Fitting a minibinder to an iron-sulfur cluster assembly accessory protein

The chemical problem at this site is a mixed surface. A short helical stretch of the target exposes proline, valine and leucine, with basic side chains, an aromatic ring and polar loops nearby. A binder has to cover the greasy parts without stranding charges or hydrogen-bonding groups away from water. The target is an iron-sulfur cluster assembly accessory protein from an FCB group bacterium, and the binder is a helical protein of 94 residues. All structures and binding outcomes here are computed, not measured.

Target sequence: MLTLTDRAAEQVKRLMGQDGREGLFLRVGVQGGGCSGFSYTLTFETIAKESDKRLRFGEVDVVVDPRSVPLVHGMTLDWYDGLDGSGWRFTNPNATGTCGCGHSFSA

Starting binder: DPLLREFRRILRKLEAGEFSKRDRRRFKRALGRFMMMVMDNAEEHQDPEMEEFNIEAMKPIRRAMAEANKKTPDPKILEANLKLVIKNYIKFMN

The predicted pose of the binder on its target:
Amino acid sequence: MLTLTDRAAEQVKRLMGQDGREGLFLRVGVQGGGCSGFSYTLTFETIAKESDKRLRFGEVDVVVDPRSVPLVHGMTLDWYDGLDGSGWRFTNPNATGTCGCGHSFSA
Amino acid sequence: DPLLREFRRILRKLEAGEFSKRDRRRFKRALGRFMMMVMDNAEEHQDPEMEEFNIEAMKPIRRAMAEANKKTPDPKILEANLKLVIKNYIKFMN
């Protein structure tokens, strides 16, 4: 389905600690916009719906809206920390096209 | 079915070597419509068999859209993925 790298899971856990709320889920989804027509979204929430797809990566609980599942399937979420800065990296190895911004994709 | 007719029209254009810039624009619009239908179906049906169908149906849509967005799309890659799109669309409507 969706994969979080160890670096991504550690970064999520750190951000959840900064948020301060308990029982957080990371919601991974898509919205319209971006250079390829859709953008990935990452949101911290305390409530999950029964219809959500639930995943767990170490201590991180992840939810995906059913509507987003076909678009995020096979995606890897990584945390990049390099000389030019840091940020989230969204990759899907089955995609034939790419967007360079890392927050959108051609769907 | 207007969407199926549009996909078949575009396939005939690709097979004939007559795929224009206007055809590319119409193809991308048609792909977007089916993509939205797959997302809506995924929202309505979460059983494992339907989930797998929706995941697999999205793949050729994404591949065709990505190729259509290239500066010089390869018509053989468009054609191969459009055939899969049509196959999946017929299954979707049944």
């Amino acid at each position: 389905m969706l994969t979080l790298t160890d670096r991504a899971a550690e970064q999520v856990k750190r951000l959840m600690g900064q948020d301060g709320r308990e029982g957080l889920f990371l919601r991974v989804g898509v919205q319209g916009g971006g250079c390829s027509g859709f953008s990935y979204t990452l949101t911290f929430e305390t409530i999950a719906k029964e219809s959500d797809k639930r995943l767990r990566f170490g201590e991180v609980d992840v939810v995906v809206d059913p509507r987003s599942v076909p678009l995020v399937h096979g995606m890897t979420l990584d945390w990049y920390d390099g000389l030019d800065g840091s940020g989230w990296r969204f990759t899907n190895p089955n995609a034939t096209g790419t967007c360079g911004c890392g927050h959108s994709f051609s769907a | 079915d207007p969407l199926l007719r549009e996909f078949r029209r575009i396939l005939r254009k690709l097979e004939a070597g007559e795929f224009s810039k206007r055809d590319r624009r119409r193809f991308k619009r048609a792909l977007g419509r089916f993509m939205m239908m797959v997302m809506d179906n995924a929202e309505e049906h979460q059983d494992p068999e339907m989930e797998e169908f929706n995941i697999e149906a999205m793949k050729p849509i994404r591949r065709a859209m990505a190729e259509a967005n290239k500066k010089t799309p390869d018509p053989k890659i468009l054609e191969a993925n459009l055939k899969l799109v049509i196959k999946n669309y017929i299954k979707f409507m049944n």

The binder's second and third helices lie against the target's Pro66 to Leu71 stretch. Each trial alters the current lead, meaning the best design so far, and is compared with it. Changes are always in the binder.

The first trial puts lysine in place of Arg62, a third-helix residue that rests on the target's Leu71 and hydrogen bonds to its backbone. This is predicted to be a strongly affinity-reducing change, with no reliable bound structure. Lysine keeps the charge, but its shorter reach and lack of a flat guanidinium group may cost it both interactions.

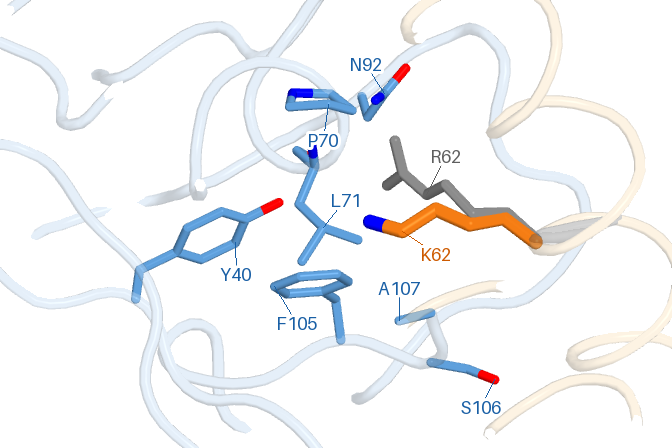
Lysine at 62, overlaid on the lead's pose near target Pro70, Leu71 and Asn92, with the old side chain gray, the new one orange and target residues blue. Dashes in these pictures mark polar contacts in a single prediction; only those that persist from model to model count as bonds in the text.

The second trial pairs that lysine with leucine in place of Met35, which contacts the target's Phe38 from the second helix. Introducing both sharply lowers predicted affinity, and the binding mode is again uncertain. Lysine alone does as much, so this says little about leucine.

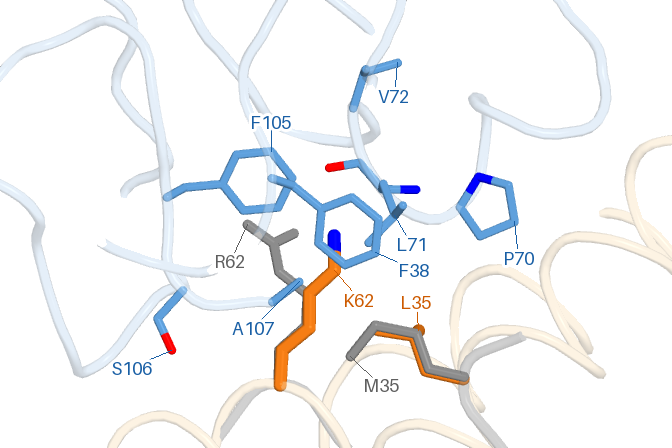
Lysine at 62 and leucine at 35, overlaid on the lead's pose near target Phe38 and Leu71.

The third trial has arginine in place of Ala42, which sits against the target's Pro70, and glutamine in place of Lys59, which has no lasting contact. The variant is modelled as a much weaker binder, without a trustworthy pose. A bulky cation may fit poorly so near the target's Arg67, though the two changes cannot be separated.

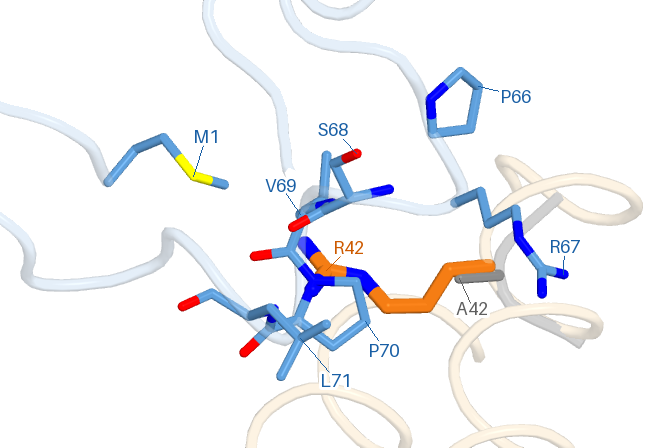
Arginine at 42, overlaid on the lead's pose near target Pro66, Arg67 and Pro70.

The fourth trial puts leucine in place of the binder's Pro75, a fourth-helix residue making no regular contact with the target. Swapped into the current lead, it severely impairs predicted binding and leaves the complex poorly defined. Contacts do not explain this; the proline may help shape the binder itself.

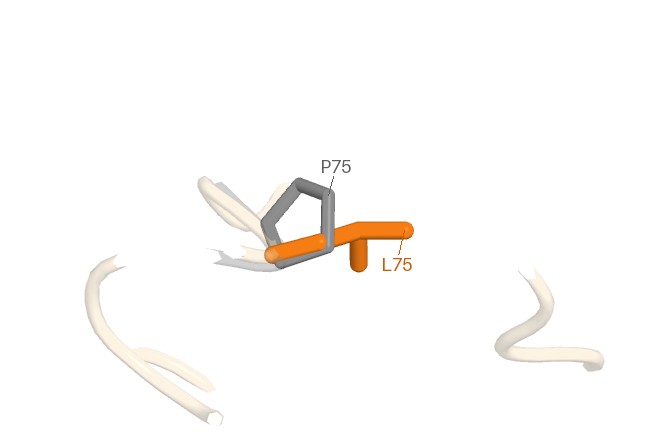
Leucine at 75, overlaid on the lead's pose, with no target residue near enough to draw.

The fifth trial puts phenylalanine in place of Met58, which lies across the target's Pro70 and Leu71. This is one to drop, as it is expected to bind far worse and finds no convincing placement. A rigid ring probably cannot follow that surface as flexible methionine does.

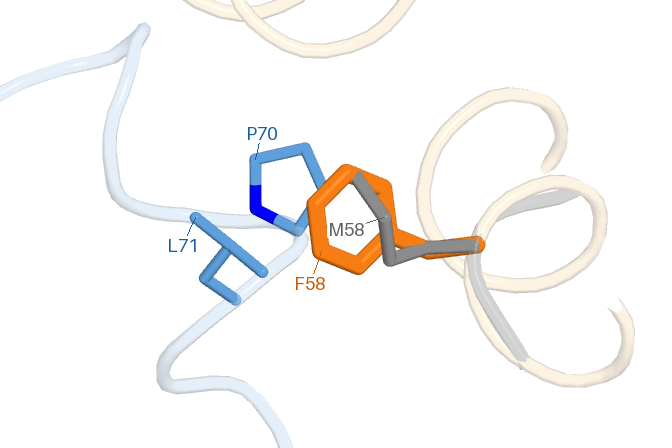
Phenylalanine at 58, overlaid on the lead's pose beside target Pro70 and Leu71.

The sixth trial uses valine in place of Ile55, which touches the target's Val69 and His73. From what the model says, this likely diminishes binding greatly, and no dependable structure emerges. Only one carbon is removed, so the reach of isoleucine may matter.

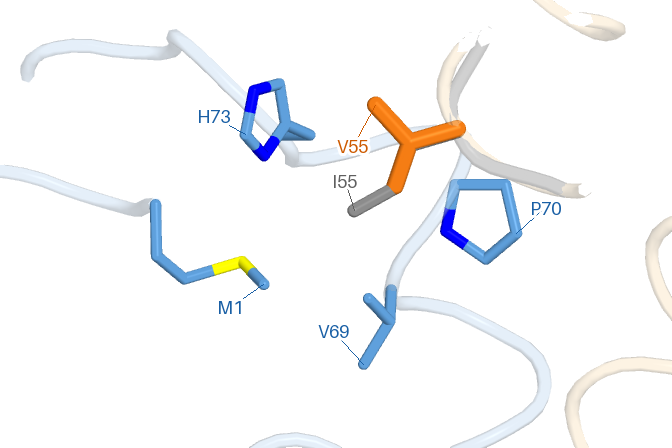
Valine at 55, overlaid on the lead's pose near target Val69, Pro70 and His73.

The seventh trial combines threonine in place of Glu43, which lies along the target's Arg67 and forms a salt bridge with it, and leucine in place of Met58, the residue over Pro70 and Leu71. The pair is computed to be strongly affinity-reducing, with the pose left unresolved. Both new side chains are shorter and branched, and either could be responsible.

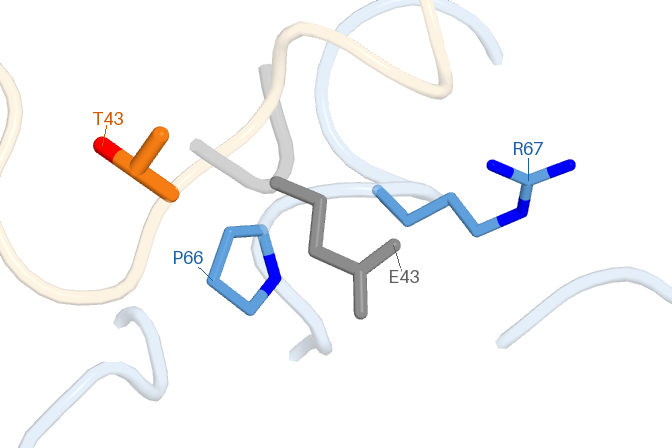
Threonine at 43, overlaid on the lead's pose beside target Pro66 and Arg67.

The eighth trial puts tryptophan in place of Arg62, the residue hydrogen bonded to the backbone of the target's Leu71. Introducing it raises predicted affinity, and the variant becomes the current lead. The indole keeps contact with Leu71 and extends to the target's Met75, Asn92, Asn94 and Ala95. Elsewhere, the binder's Asn54 meets target Pro70 and its Lys70 hydrogen bonds to the backbone of target Gly97, while Ile55 slips off Val69. Covering this wider patch apparently outweighs arginine's hydrogen bond, a compensation lysine presumably could not offer.

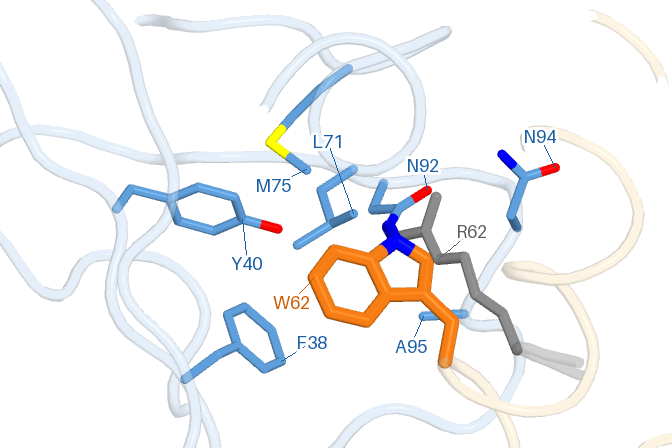
Tryptophan at 62 with target Leu71, Met75, Asn92, Asn94 and Ala95.

The ninth trial has lysine in place of Glu43, the salt-bridge partner of the target's Arg67, and leucine in place of the binder's Glu67, which stays clear of the target. The variant is predicted to bind about as well as the current lead, which stays. Lys43 still lies along Arg67, and the leucine finds no partner. Ile55 regains Val69, while the Asn54 and Lys70 contacts disappear. Tolerance of a reversed charge suggests that this salt bridge contributes little.

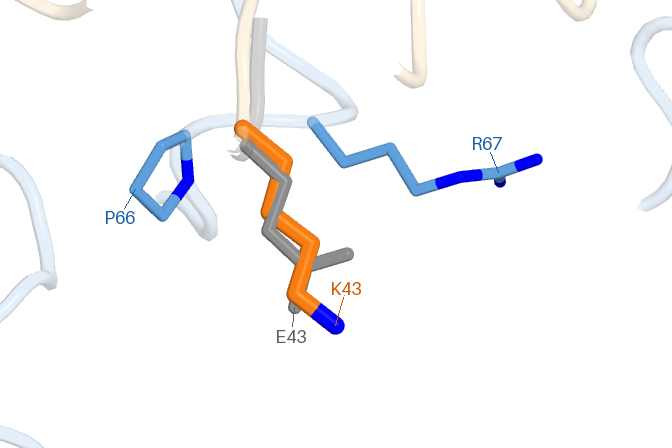
Lysine at 43 beside target Pro66 and Arg67.

The tenth trial puts serine in place of the binder's Gly32, a second-helix position with no persistent target contact. Swapping it in barely alters modelled binding, and it is not kept. Serine makes no steady contact either. Ile55 again picks up Val69, and the Glu43 salt bridge and the Asn54 and Lys70 contacts drop out, hinting that these interactions are marginal.

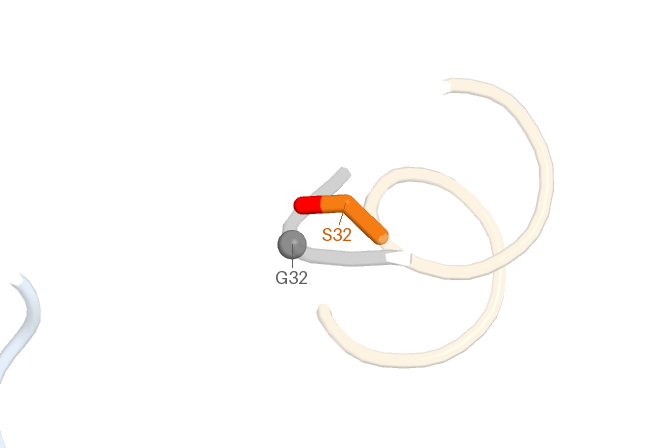
Serine at 32, with no target residue near enough to draw.

The eleventh trial has leucine in place of Met35, now touching the target's Phe38 and Leu71, and isoleucine in place of Ala42, against Pro70. This is another to drop, with far worse predicted binding and no credible pose. A branched side chain could crowd Pro70, but leucine may share the blame.

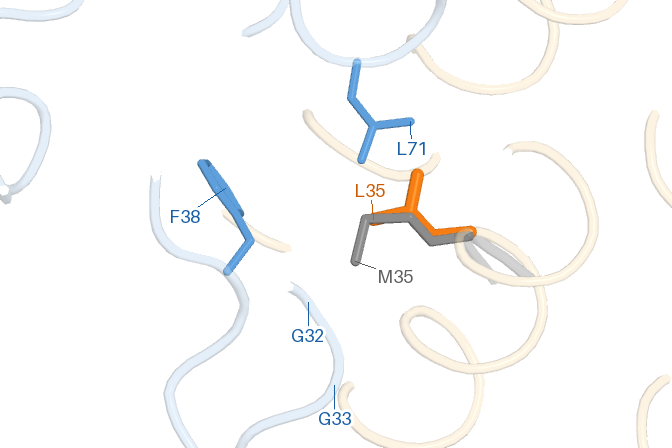
Leucine at 35, overlaid on the lead's pose near target Phe38 and Leu71.

The twelfth trial puts methionine in place of Trp62, which spans the target's Leu71 and the loop around Asn94, and asparagine in place of Met65, which grazes the target's Gly37. According to the model, the pair likely enhances binding, and both changes enter the current lead. Met62 nestles against the target's Phe38, Leu71 and Asn94, while Asn65 still only grazes Gly37. The binder's Arg63 now hydrogen bonds to Asn94, including a backbone-to-backbone bond, and Ile55 returns to Val69 as the Asn54 and Lys70 contacts go. A slimmer side chain at 62 may let the loop settle closer, although neither change is tested alone.

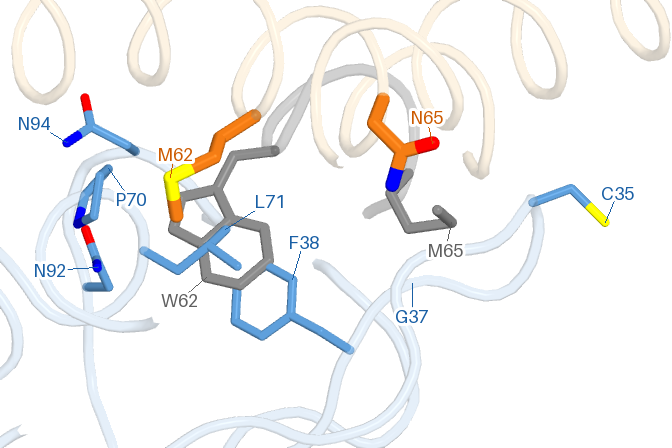
Methionine at 62 and asparagine at 65 with target Gly37, Phe38, Leu71 and Asn94.

The thirteenth trial has isoleucine in place of Glu43, which in this lead simply rests on the target's Arg67, and aspartate in place of Glu51, which forms a salt bridge with the target's Lys53. Together they are predicted to be heavily affinity-reducing. Ile43 still touches Arg67, but Asp51 loses hold of the target. Aspartate is probably too short to reach Lys53, though isoleucine may also contribute.

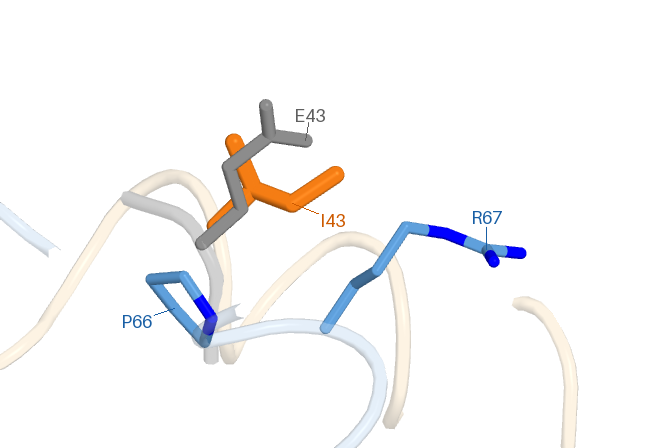
Isoleucine at 43 beside target Pro66 and Arg67.

The fourteenth trial uses tyrosine in place of Met35, now contacting only the target's Leu71, and isoleucine in place of Glu51, the partner of Lys53. Introducing them lowers computed affinity by a wide margin. Tyr35 keeps the Leu71 contact, whereas Ile51 engages nothing. Two different pairs now lose the Lys53 salt bridge and fare badly, which points to its importance without isolating it.

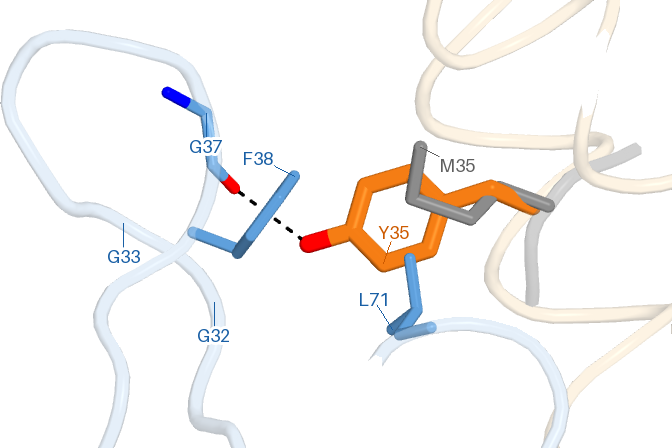
Tyrosine at 35 near target Gly37, Phe38 and Leu71.

The fifteenth trial puts leucine in place of Val38 and glutamate in place of Ala42, both of which press on the target's Pro70. The variant is expected to be a far weaker binder, and the model cannot place it with any certainty. Enlarging two residues around the same proline may hold the helix off the surface.

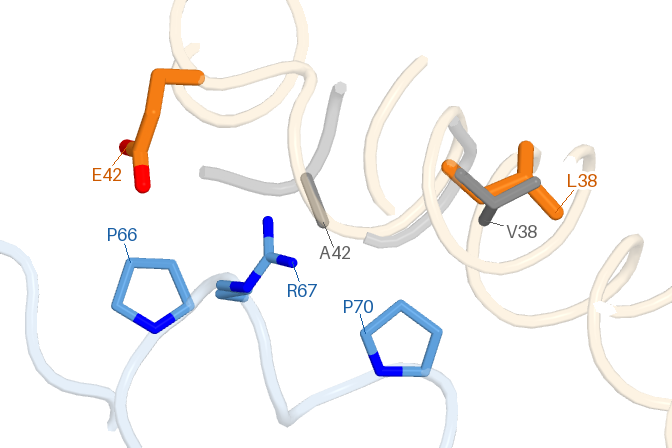
Glutamate at 42 and leucine at 38, overlaid on the lead's pose near target Pro66, Arg67 and Pro70.

The sixteenth trial revisits serine in place of the binder's Gly32, still without a target partner in the current lead. The swap leaves predicted binding essentially unchanged and is not adopted. Serine again forms no lasting contact, consistent with a position outside the working interface.

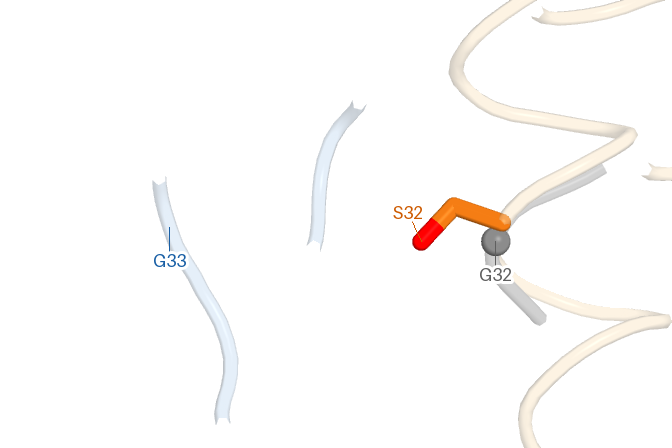
Serine at 32 near target Gly33.

The seventeenth trial tests glutamate in place of Ala42, the small residue on the target's Pro70, by itself. It is dropped because it is modelled to bind worse. Glu42 touches both Pro66 and Pro70, and the binder's Glu51 gains contact with Val69, so more contact does not guarantee a better design. A carboxylate against nonpolar prolines probably pays for lost water. The loss is smaller than in the fifteenth trial, suggesting that leucine at 38 adds its own penalty.

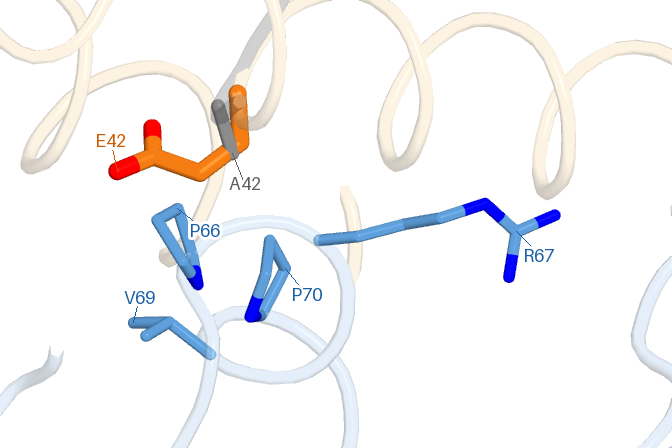
Glutamate at 42 with target Pro66, Arg67 and Pro70.

The eighteenth trial puts alanine in place of Met62, which sits among the target's Phe38, Leu71 and Asn94. By the model's account, this likely diminishes binding, and the current lead stands. Ala62 only brushes Asn94 and Ala95, and the binder's Arg63 loses its hydrogen bonds and packing with Asn94. A large side chain at 62 seems both to fill the space and to support its neighbor's hold on the loop.

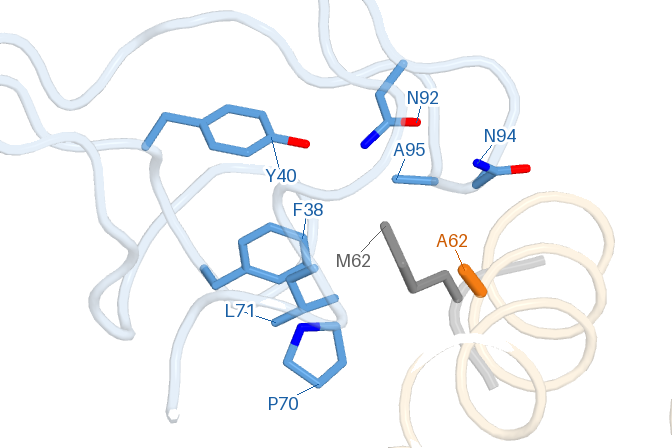
Alanine at 62 near target Phe38, Leu71, Asn94 and Ala95.

The best design overall comes from the twelfth trial and differs from the start by methionine in place of Arg62 and asparagine in place of Met65. It is predicted to bind far better than the starting design, with a confidently modelled interface.

Final binder: DPLLREFRRILRKLEAGEFSKRDRRRFKRALGRFMMMVMDNAEEHQDPEMEEFNIEAMKPIMRANAEANKKTPDPKILEANLKLVIKNYIKFMN

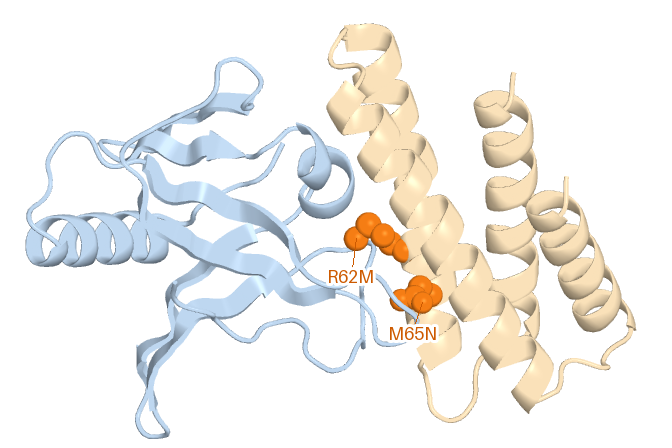
The whole final complex, with the target pale blue, the binder pale orange and side chains that differ from the start as orange spheres.

For this target, the predictions favor a close nonpolar fit around its Pro70 and Leu71, supplied by the binder's Met35, Val38, Met39, Ala42 and Met58, with Ile55 reaching the target's Val69 and His73. Position 42 appears to need a small side chain, 58 a flexible one and 55 the full length of isoleucine. Position 62 does best with a large uncharged residue, and in the best design methionine there links the target's Phe38, Leu71 and Asn94 while Arg63 hydrogen bonds to that asparagine.

At the edges, the predictions favor keeping Glu51 within reach of the target's Lys53. Asp40 pairs with the target's Arg67 in both the first and final designs, though it is never varied, and the charge at 43 seems to matter little. The things to avoid are extra bulk or charge against the target's Pro70, phenylalanine at 58, valine at 55, lysine or alanine at 62, and leucine in place of the binder's Pro75.